Researcher: How can a small protein grip a surface that mixes an exposed strand edge, nonpolar patches and scattered charges? The target is an archaeal methyltransferase type 11 domain-containing protein, and the binder has 73 residues.

Target sequence: MAHRFPGREKDRLRDERRRAVQPAEEMIARMSPRSDEVCVDLGSGPGYVSIPLSRLTARVIALDIQRGMLEALMDEARGLDNIDPVVADAGHIPLADWSVDRFVLINVLHELDDVERTIGDMSRMLRPGGRISLVDFPRRPTSMGPPVEERIDMDEALEMFSRFRVIGRWELSEYYQLEMERT

Starting binder: GEDELVRALAEFSRRELKKYNKAEAEIEYAGVRVRLYVSQDGKYISVIVEALEGDNLFPINRVARRLKRELQK

Backbone model:
Amino acid sequence: MAHRFPGREKDRLRDERRRAVQPAEEMIARMSPRSDEVCVDLGSGPGYVSIPLSRLTARVIALDIQRGMLEALMDEARGLDNIDPVVADAGHIPLADWSVDRFVLINVLHELDDVERTIGDMSRMLRPGGRISLVDFPRRPTSMGPPVEERIDMDEALEMFSRFRVIGRWELSEYYQLEMERT
Amino acid sequence: GEDELVRALAEFSRRELKKYNKAEAEIEYAGVRVRLYVSQDGKYISVIVEALEGDNLFPINRVARRLKRELQK
Repeated sequence: MAHRFPGREKDRLRDERRRAVQPAEEMIARMSPRSDEVCVDLGSGPGYVSIPLSRLTARVIALDIQRGMLEALMDEARGLDNIDPVVADAGHIPLADWSVDRFVLINVLHELDDVERTIGDMSRMLRPGGRISLVDFPRRPTSMGPPVEERIDMDEALEMFSRFRVIGRWELSEYYQLEMERT
Repeated sequence: GEDELVRALAEFSRRELKKYNKAEAEIEYAGVRVRLYVSQDGKYISVIVEALEGDNLFPINRVARRLKRELQK
């Protein structure tokens, strides 16, 4: 295969940096997922969180608008049979009411076009007692992430998700994490 | 029903996979319309669902999982 395409080397280095800054196992530990959960990884990319999460839960719906990301995910996830890859827009999530135990939004909140609609949709789709796990970048310089002006700080996220009960919060040097519950 | 759909998709997919290592189908089932992307790499089958219309993909995701198992035999 070799290095015919510079992008492949950049992808590997980017993946190593993300593992250093946002270790998946630490984020998932804070989620405390139950083994019977049906989870949606909203904006899954190539499965950085979906894959380890699937080993701890009943099913992960990996939702991304880019089919290429899901193709990469399924290549990496060979031998796993509880990940459902779905191409869809976060503004039009095609899931039934009361069908989801957890939505996971890792580095996605700042990219949503209509946050209020997406939050409303998630609220309807979550079962009572279902959860939202949210990770994003604080509005200050960090080693990775979008430009600071495009970010949604933790306090802004708390206001957007005010209809949910906060059951845990972590403000870390490189990111914040909120764990929230539908009442 | 669902059994007939899975069988038809598997028959179609086997023919396409033999020629191209991939298959695409647009289906309407359980009130939703989707496009399925099936690909093969050696013995491994991948089925990806693209939502086109509708509000409940759970029956479709079940069809996709059944199709994957059928093709991996």

Modeller: All structures here, and all verdicts on binding, are computed rather than measured. The binder's third strand pairs with the target's backbone at Pro85 and Val87, flanked by contacts from its second strand, a loop and its second helix.

Researcher: What does Tyr37Lys + Leu57Phe do to the binder?

Modeller: It ranks far lower than the start. Lys37 still lies against the target's Arg67, but puts two positive charges together, which may be costly. Phe57 keeps leucine's contacts with the target's Val86 and Pro94, while the binder's Phe58 loses target Val38.

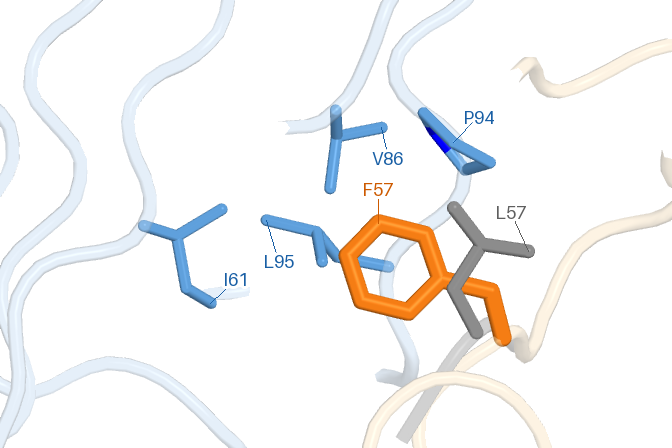
Leu57Phe near target Val86 and Pro94, with the old side chain gray, the new one orange and target residues blue. Each close-up shows one of several predicted models, with close polar atoms joined by dashes; a bond that most other predictions lack is treated as absent in the text.

Researcher: And Ile48Phe + Asn56Arg?

Modeller: The calculation strongly disfavors it. On the third strand, Phe48 retains the target's Leu70, Glu71 and Pro85 and adds Met74. In the loop, Arg56 only grazes target Ala96, where asparagine rested, and the binder's Asp55 loses its backbone hydrogen bond to target Leu95. The loosened loop may outweigh the added contact.

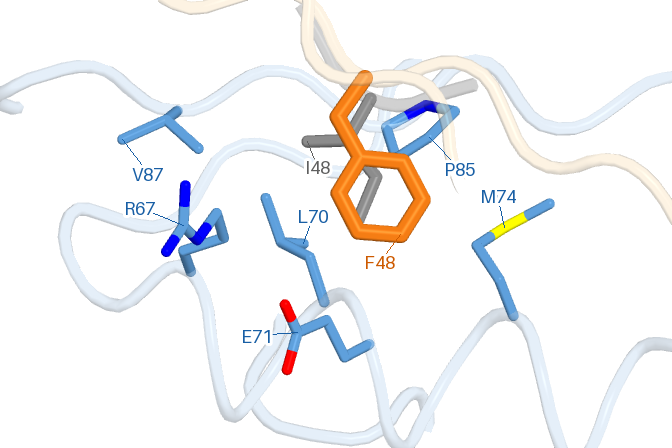
Ile48Phe beside target Leu70, Glu71, Met74 and Pro85.

Researcher: What about Glu24Phe + Ile48Val?

Modeller: This ranks much lower, with no reliable bound structure. Glu24, on the first strand, only brushed the target's Arg67. Valine might underfill the space by target Leu70 and Pro85, but there are no new contacts to check.

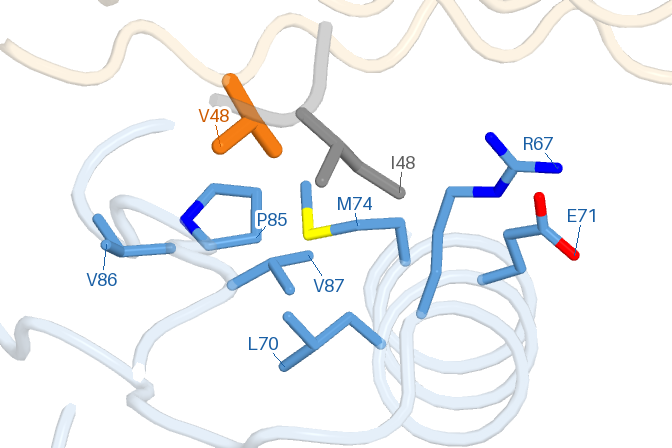
Ile48Val laid onto the earlier design's pose, near target Leu70, Glu71 and Pro85.

Researcher: How does Tyr44Glu + Gly54Ile fare?

Modeller: It is heavily disfavored, and its placement is uncertain. Tyr44 lay against the target's Arg78, and loop residue Gly54 skimmed target Pro94. Losing the ring or stiffening the loop could each be responsible.

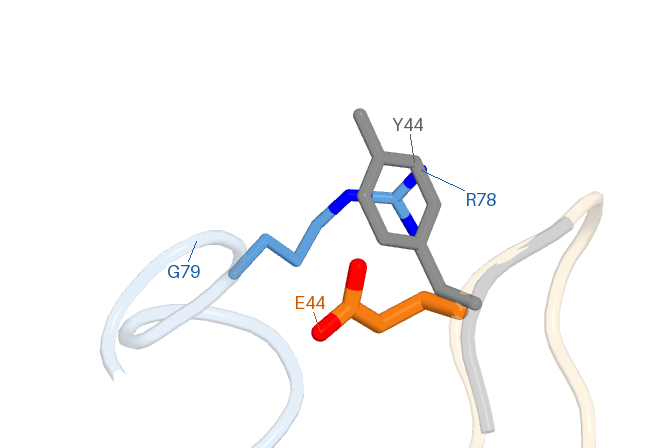
Tyr44Glu by target Arg78 and Gly79.

Researcher: Asn61Lys + Lys68Phe, both in the second helix?

Modeller: The mutant ranks far lower and has no dependable docking arrangement. Asn61 touched the target's Asp84, and Lys68 just reached target Leu80. Lysine might seem a natural partner for aspartate, but nothing here supports that pairing.

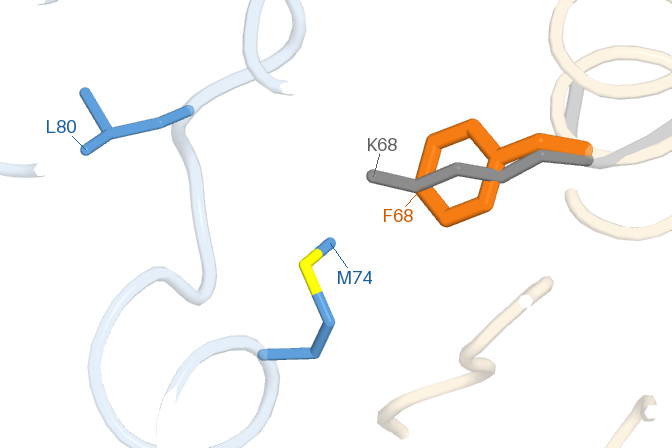
Lys68Phe laid onto the earlier design's pose, near target Met74 and Leu80.

Researcher: What happens with Ala10Val + Asn21Gly?

Modeller: It ranks higher and becomes the parent sequence. Neither position, one in the first helix and one in a loop, holds a steady target contact before or after, so their contacts don't explain the gain. An effect on the binder's own fold is possible.

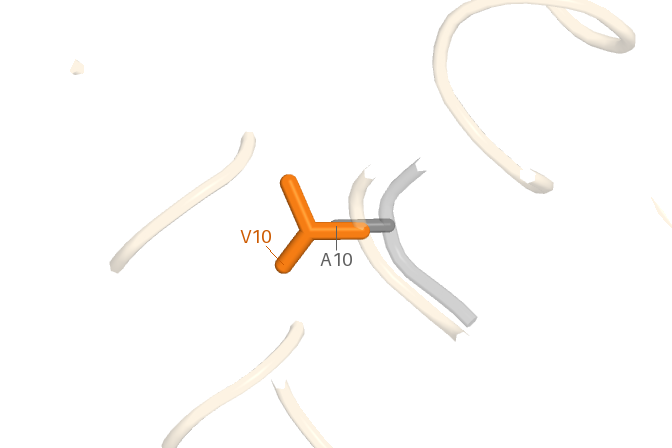
Ala10Val, with no target residue close enough to draw.

Researcher: On that parent, Ile48Val + Leu57Tyr?

Modeller: It falls far lower in rank. Val48 keeps the target's Pro85 but lets go of Leu70 and Glu71, and Tyr57 keeps target Pro94 but loses Val86. The binder's Lys68 also gives up a hydrogen bond that the parent makes to the backbone of target Leu80. Both original side chains appear to fit their patches better.

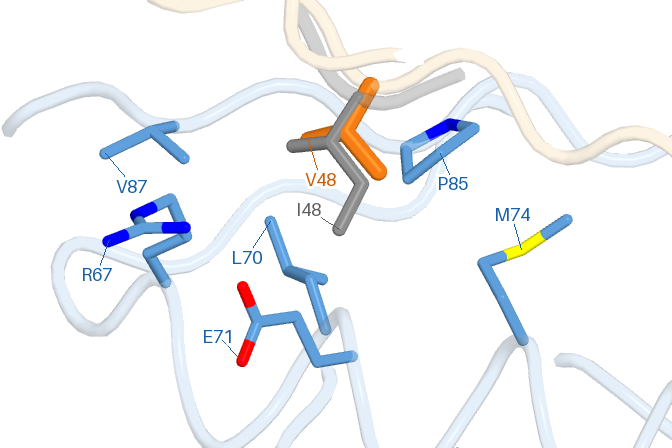
Ile48Val among target Leu70, Glu71 and Pro85.

Researcher: Ser46Ala + Asn61Asp?

Modeller: The calculation disfavors this by a wide margin and cannot place it with confidence. Ser46, on the third strand, made only glancing contact with the target's Met74. Asp61 would put a negative charge beside target Asp84, a plausible source of repulsion.

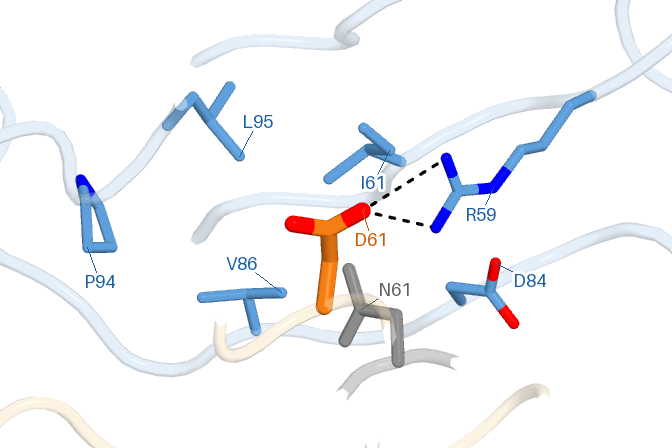
Asn61Asp near target Arg59, Ile61 and Asp84.

Researcher: And Tyr44Ile + Asn61Pro?

Modeller: That ranks much lower. Ile44 still meets the target's Arg78, and Pro61 still meets target Asp84. The binder's Ile48 gains target Arg67 and its Asp55 gains a backbone bond to target Ala96, but the Lys68 hydrogen bond disappears. Proline lacks the amide hydrogen a helix uses, so it may strain the second helix.

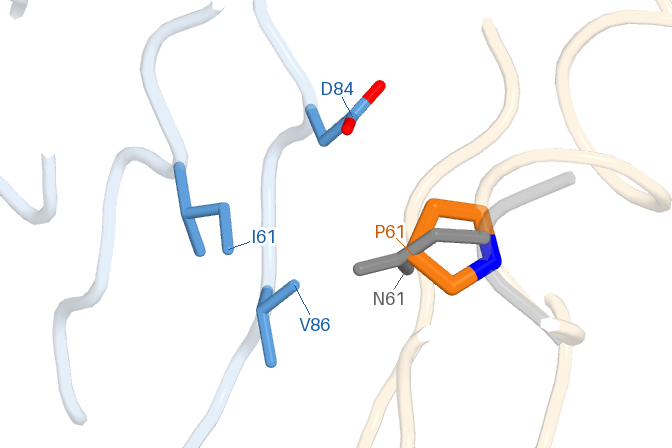
Asn61Pro beside target Ile61, Asp84 and Val86.

Researcher: What comes of Gly54Leu + Arg65Asn?

Modeller: It is strongly disfavored. On the second helix, Arg65 formed a salt bridge with the target's Asp84 and leaned on target Arg59 despite their like charges. Asn65 offers just a hydrogen bond to Asp84. Leu54 reaches target His92, but the neighboring Asp55 loses its backbone bond to target Leu95. Either loss could matter.

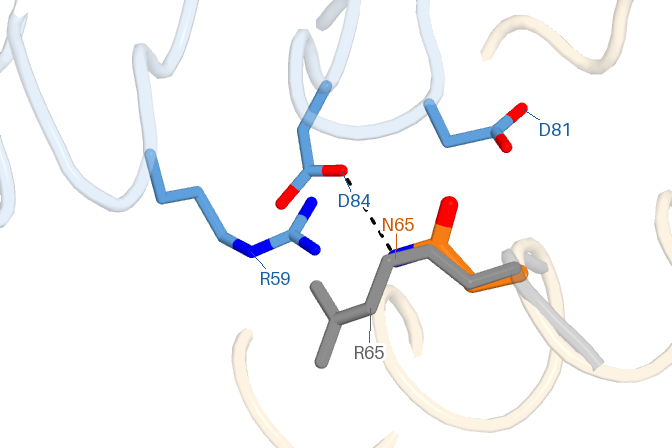
Arg65Asn near target Arg59, Asp81 and Asp84.

Researcher: Tyr37Asn + Asp55Glu?

Modeller: This one ranks lower. Asn37 stays against the target's Arg67 and adds a hydrogen bond, while Glu55 preserves the backbone bond to target Leu95. The contacts show no clear loss, though tyrosine's broad ring may cover arginine better than a small amide.

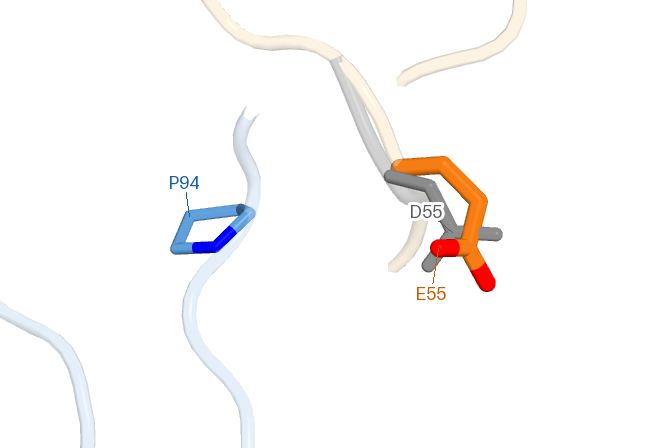
Asp55Glu next to target Pro94.

Researcher: How about Val49Tyr + Leu57Phe?

Modeller: The pair ranks far below the parent sequence. Val49 made backbone hydrogen bonds to the target's Pro85 and Val87. Tyr49 touches target Val86 but keeps only the Val87 bond. Phe57 loses Val86 and its backbone bond to target Pro94, and the Lys68 bond goes too. Two bulky rings may be crowding the strand pairing.

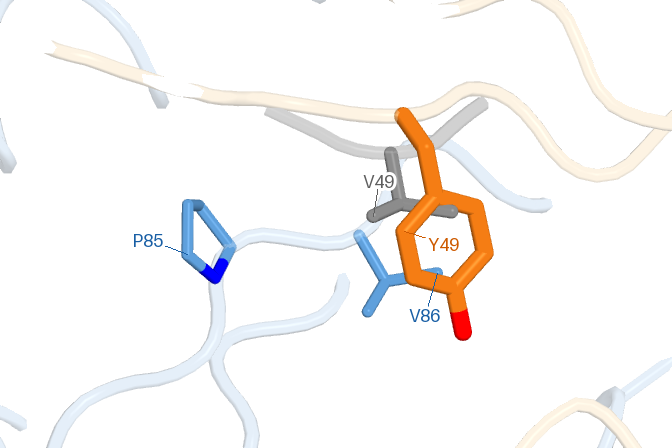
Val49Tyr against target Pro85 and Val86.

Researcher: Ala51Lys + Asn61Glu?

Modeller: It is heavily disfavored by the calculation, with no trustworthy complex. Ala51, on the third strand, bonded to the backbone of the target's Val87 and nestled against Pro94, where lysine may be too long. Glu61 would again bring an acid close to target Asp84.

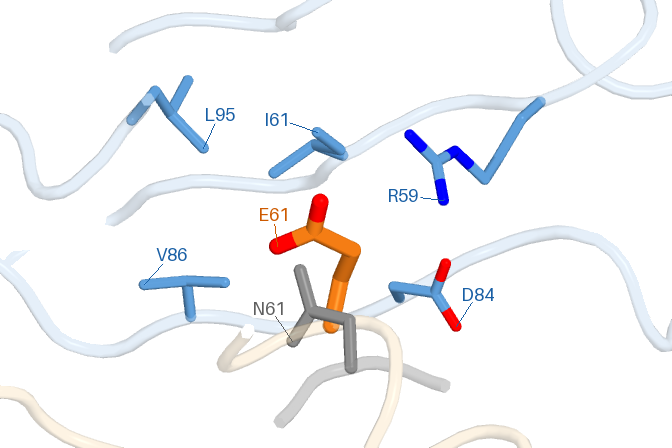
Asn61Glu near target Arg59, Ile61 and Asp84.

Researcher: What does Glu50Asn + Asp55Ser give?

Modeller: A lower rank. Asn50 rests on the target's Val87 as glutamate did, and Ser55 keeps the backbone bond to target Leu95 while adding one to Ala96. The contacts leave the drop unexplained.

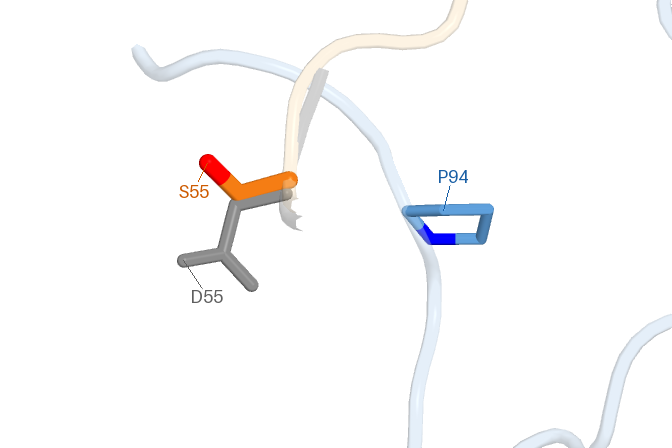
Asp55Ser beside target Pro94.

Researcher: And Tyr37Glu + Asp55Gly?

Modeller: The calculation disfavors it. Glu37 gains a salt bridge with the target's Arg67 but also sits near target Glu71, which may offset the attraction. Gly55 retains the bond to target Leu95. Glutamate, serine and glycine all keep that bond in lower-ranking mutants, so aspartate may help in another way, perhaps by shaping the loop.

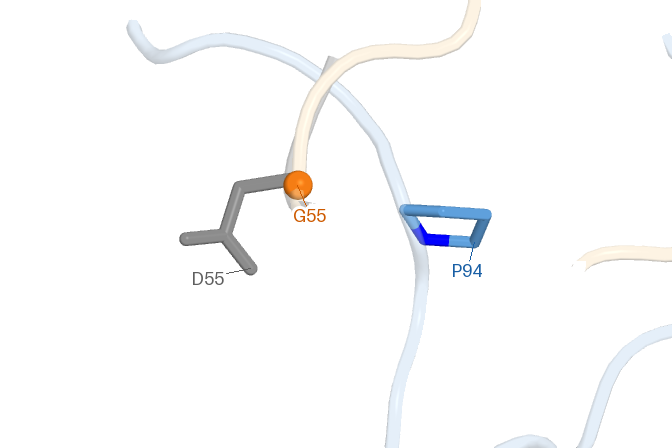
Asp55Gly near target Pro94.

Researcher: Gly1Asn + Asn61Leu?

Modeller: This is favored and becomes the new parent sequence. Position 1 has no steady target contact in either form. The binder's Leu61 keeps target Asp84 and adds the target's own Ile61. Leucine suits a helix and can cover nonpolar surface, which the charged residues and proline tried here would do less well together. That is a likely explanation, although the mutation never appears alone.

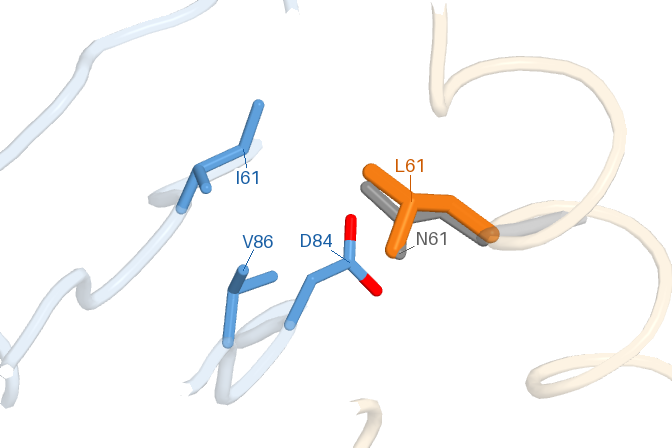
Asn61Leu with target Ile61, Asp84 and Val86.

Researcher: From there, Val49Arg + Phe58Glu?

Modeller: It ranks lower. Arg49 preserves both strand-pairing bonds and adds a salt bridge to the target's Asp84, and the binder's Ile48 picks up target Arg67. But Phe58, on the second helix, covered target Ile61, Leu95 and Ser99, whereas Glu58 holds no steady contact. The salt bridge probably cannot repay the loss of that largely nonpolar packing.

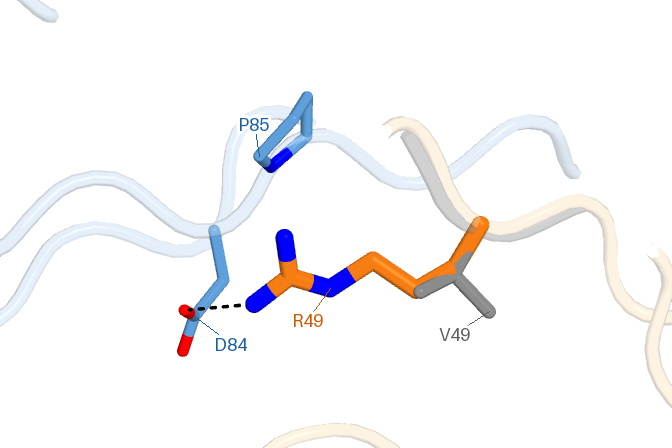
Val49Arg by target Asp84 and Pro85.

Researcher: What about Tyr37Trp + Ala51Pro?

Modeller: The mutant ranks far lower. Trp37 loses its hold on the target's Arg67, and the binder's Arg35 now sits near that like charge. Pro51 still touches target Pro94 but loses the backbone bond to Val87, consistent with its missing amide hydrogen. The binder's Val49 gains target Val86, while its Asn56 leaves target Ala96.

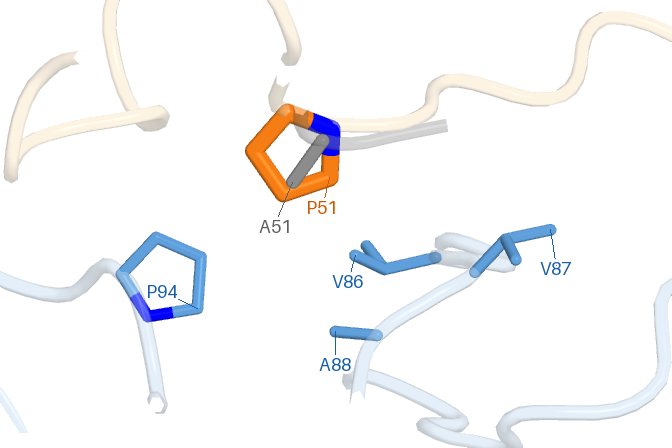
Ala51Pro among target Val86, Val87, Ala88 and Pro94.

Researcher: Which design comes out on top?

Modeller: The one carrying Gly1Asn + Ala10Val + Asn21Gly + Asn61Leu. It ranks far higher than the start, and its interface is confidently predicted.

Final binder: NEDELVRALVEFSRRELKKYGKAEAEIEYAGVRVRLYVSQDGKYISVIVEALEGDNLFPILRVARRLKRELQK

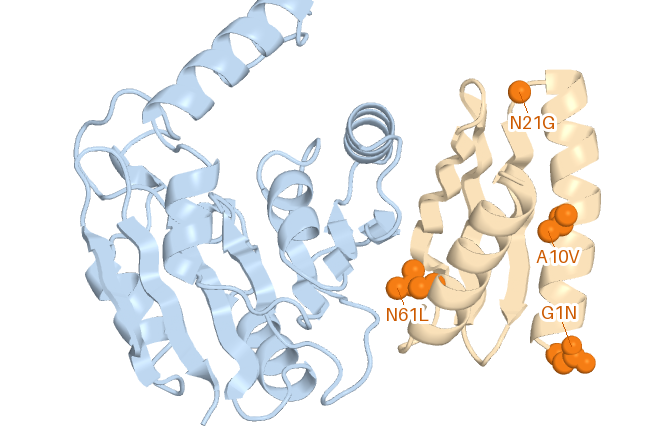
The whole final complex, with the target pale blue, the binder pale orange and side chains that differ from the start as orange spheres.

Researcher: So what does this target want from a binder?

Modeller: The predictions favor intact backbone pairing, from the binder's Val49 and Ala51 to target Pro85 and Val87, and from its Asp55 and Leu57 to target Leu95 and Pro94. Around that they favor well-fitted nonpolar side chains: Ile48 against target Leu70 and Pro85, Leu57 against target Val86 and Pro94, and Phe58 and Leu61 against target Ile61.

At the edges, the favored binder lays Tyr37 and Tyr44 against target Arg67 and Arg78, and its Asp41, Arg65 and Lys68 form salt bridges with target Arg78, Asp84 and Asp81, respectively. Since the mutations come in pairs, individual preferences remain inferences. The predictions argue against resizing Ile48, rings at binder positions 49 and 57, bulk at 54, proline at 51 or 61, charge at 61, and trading nonpolar packing for a new salt bridge.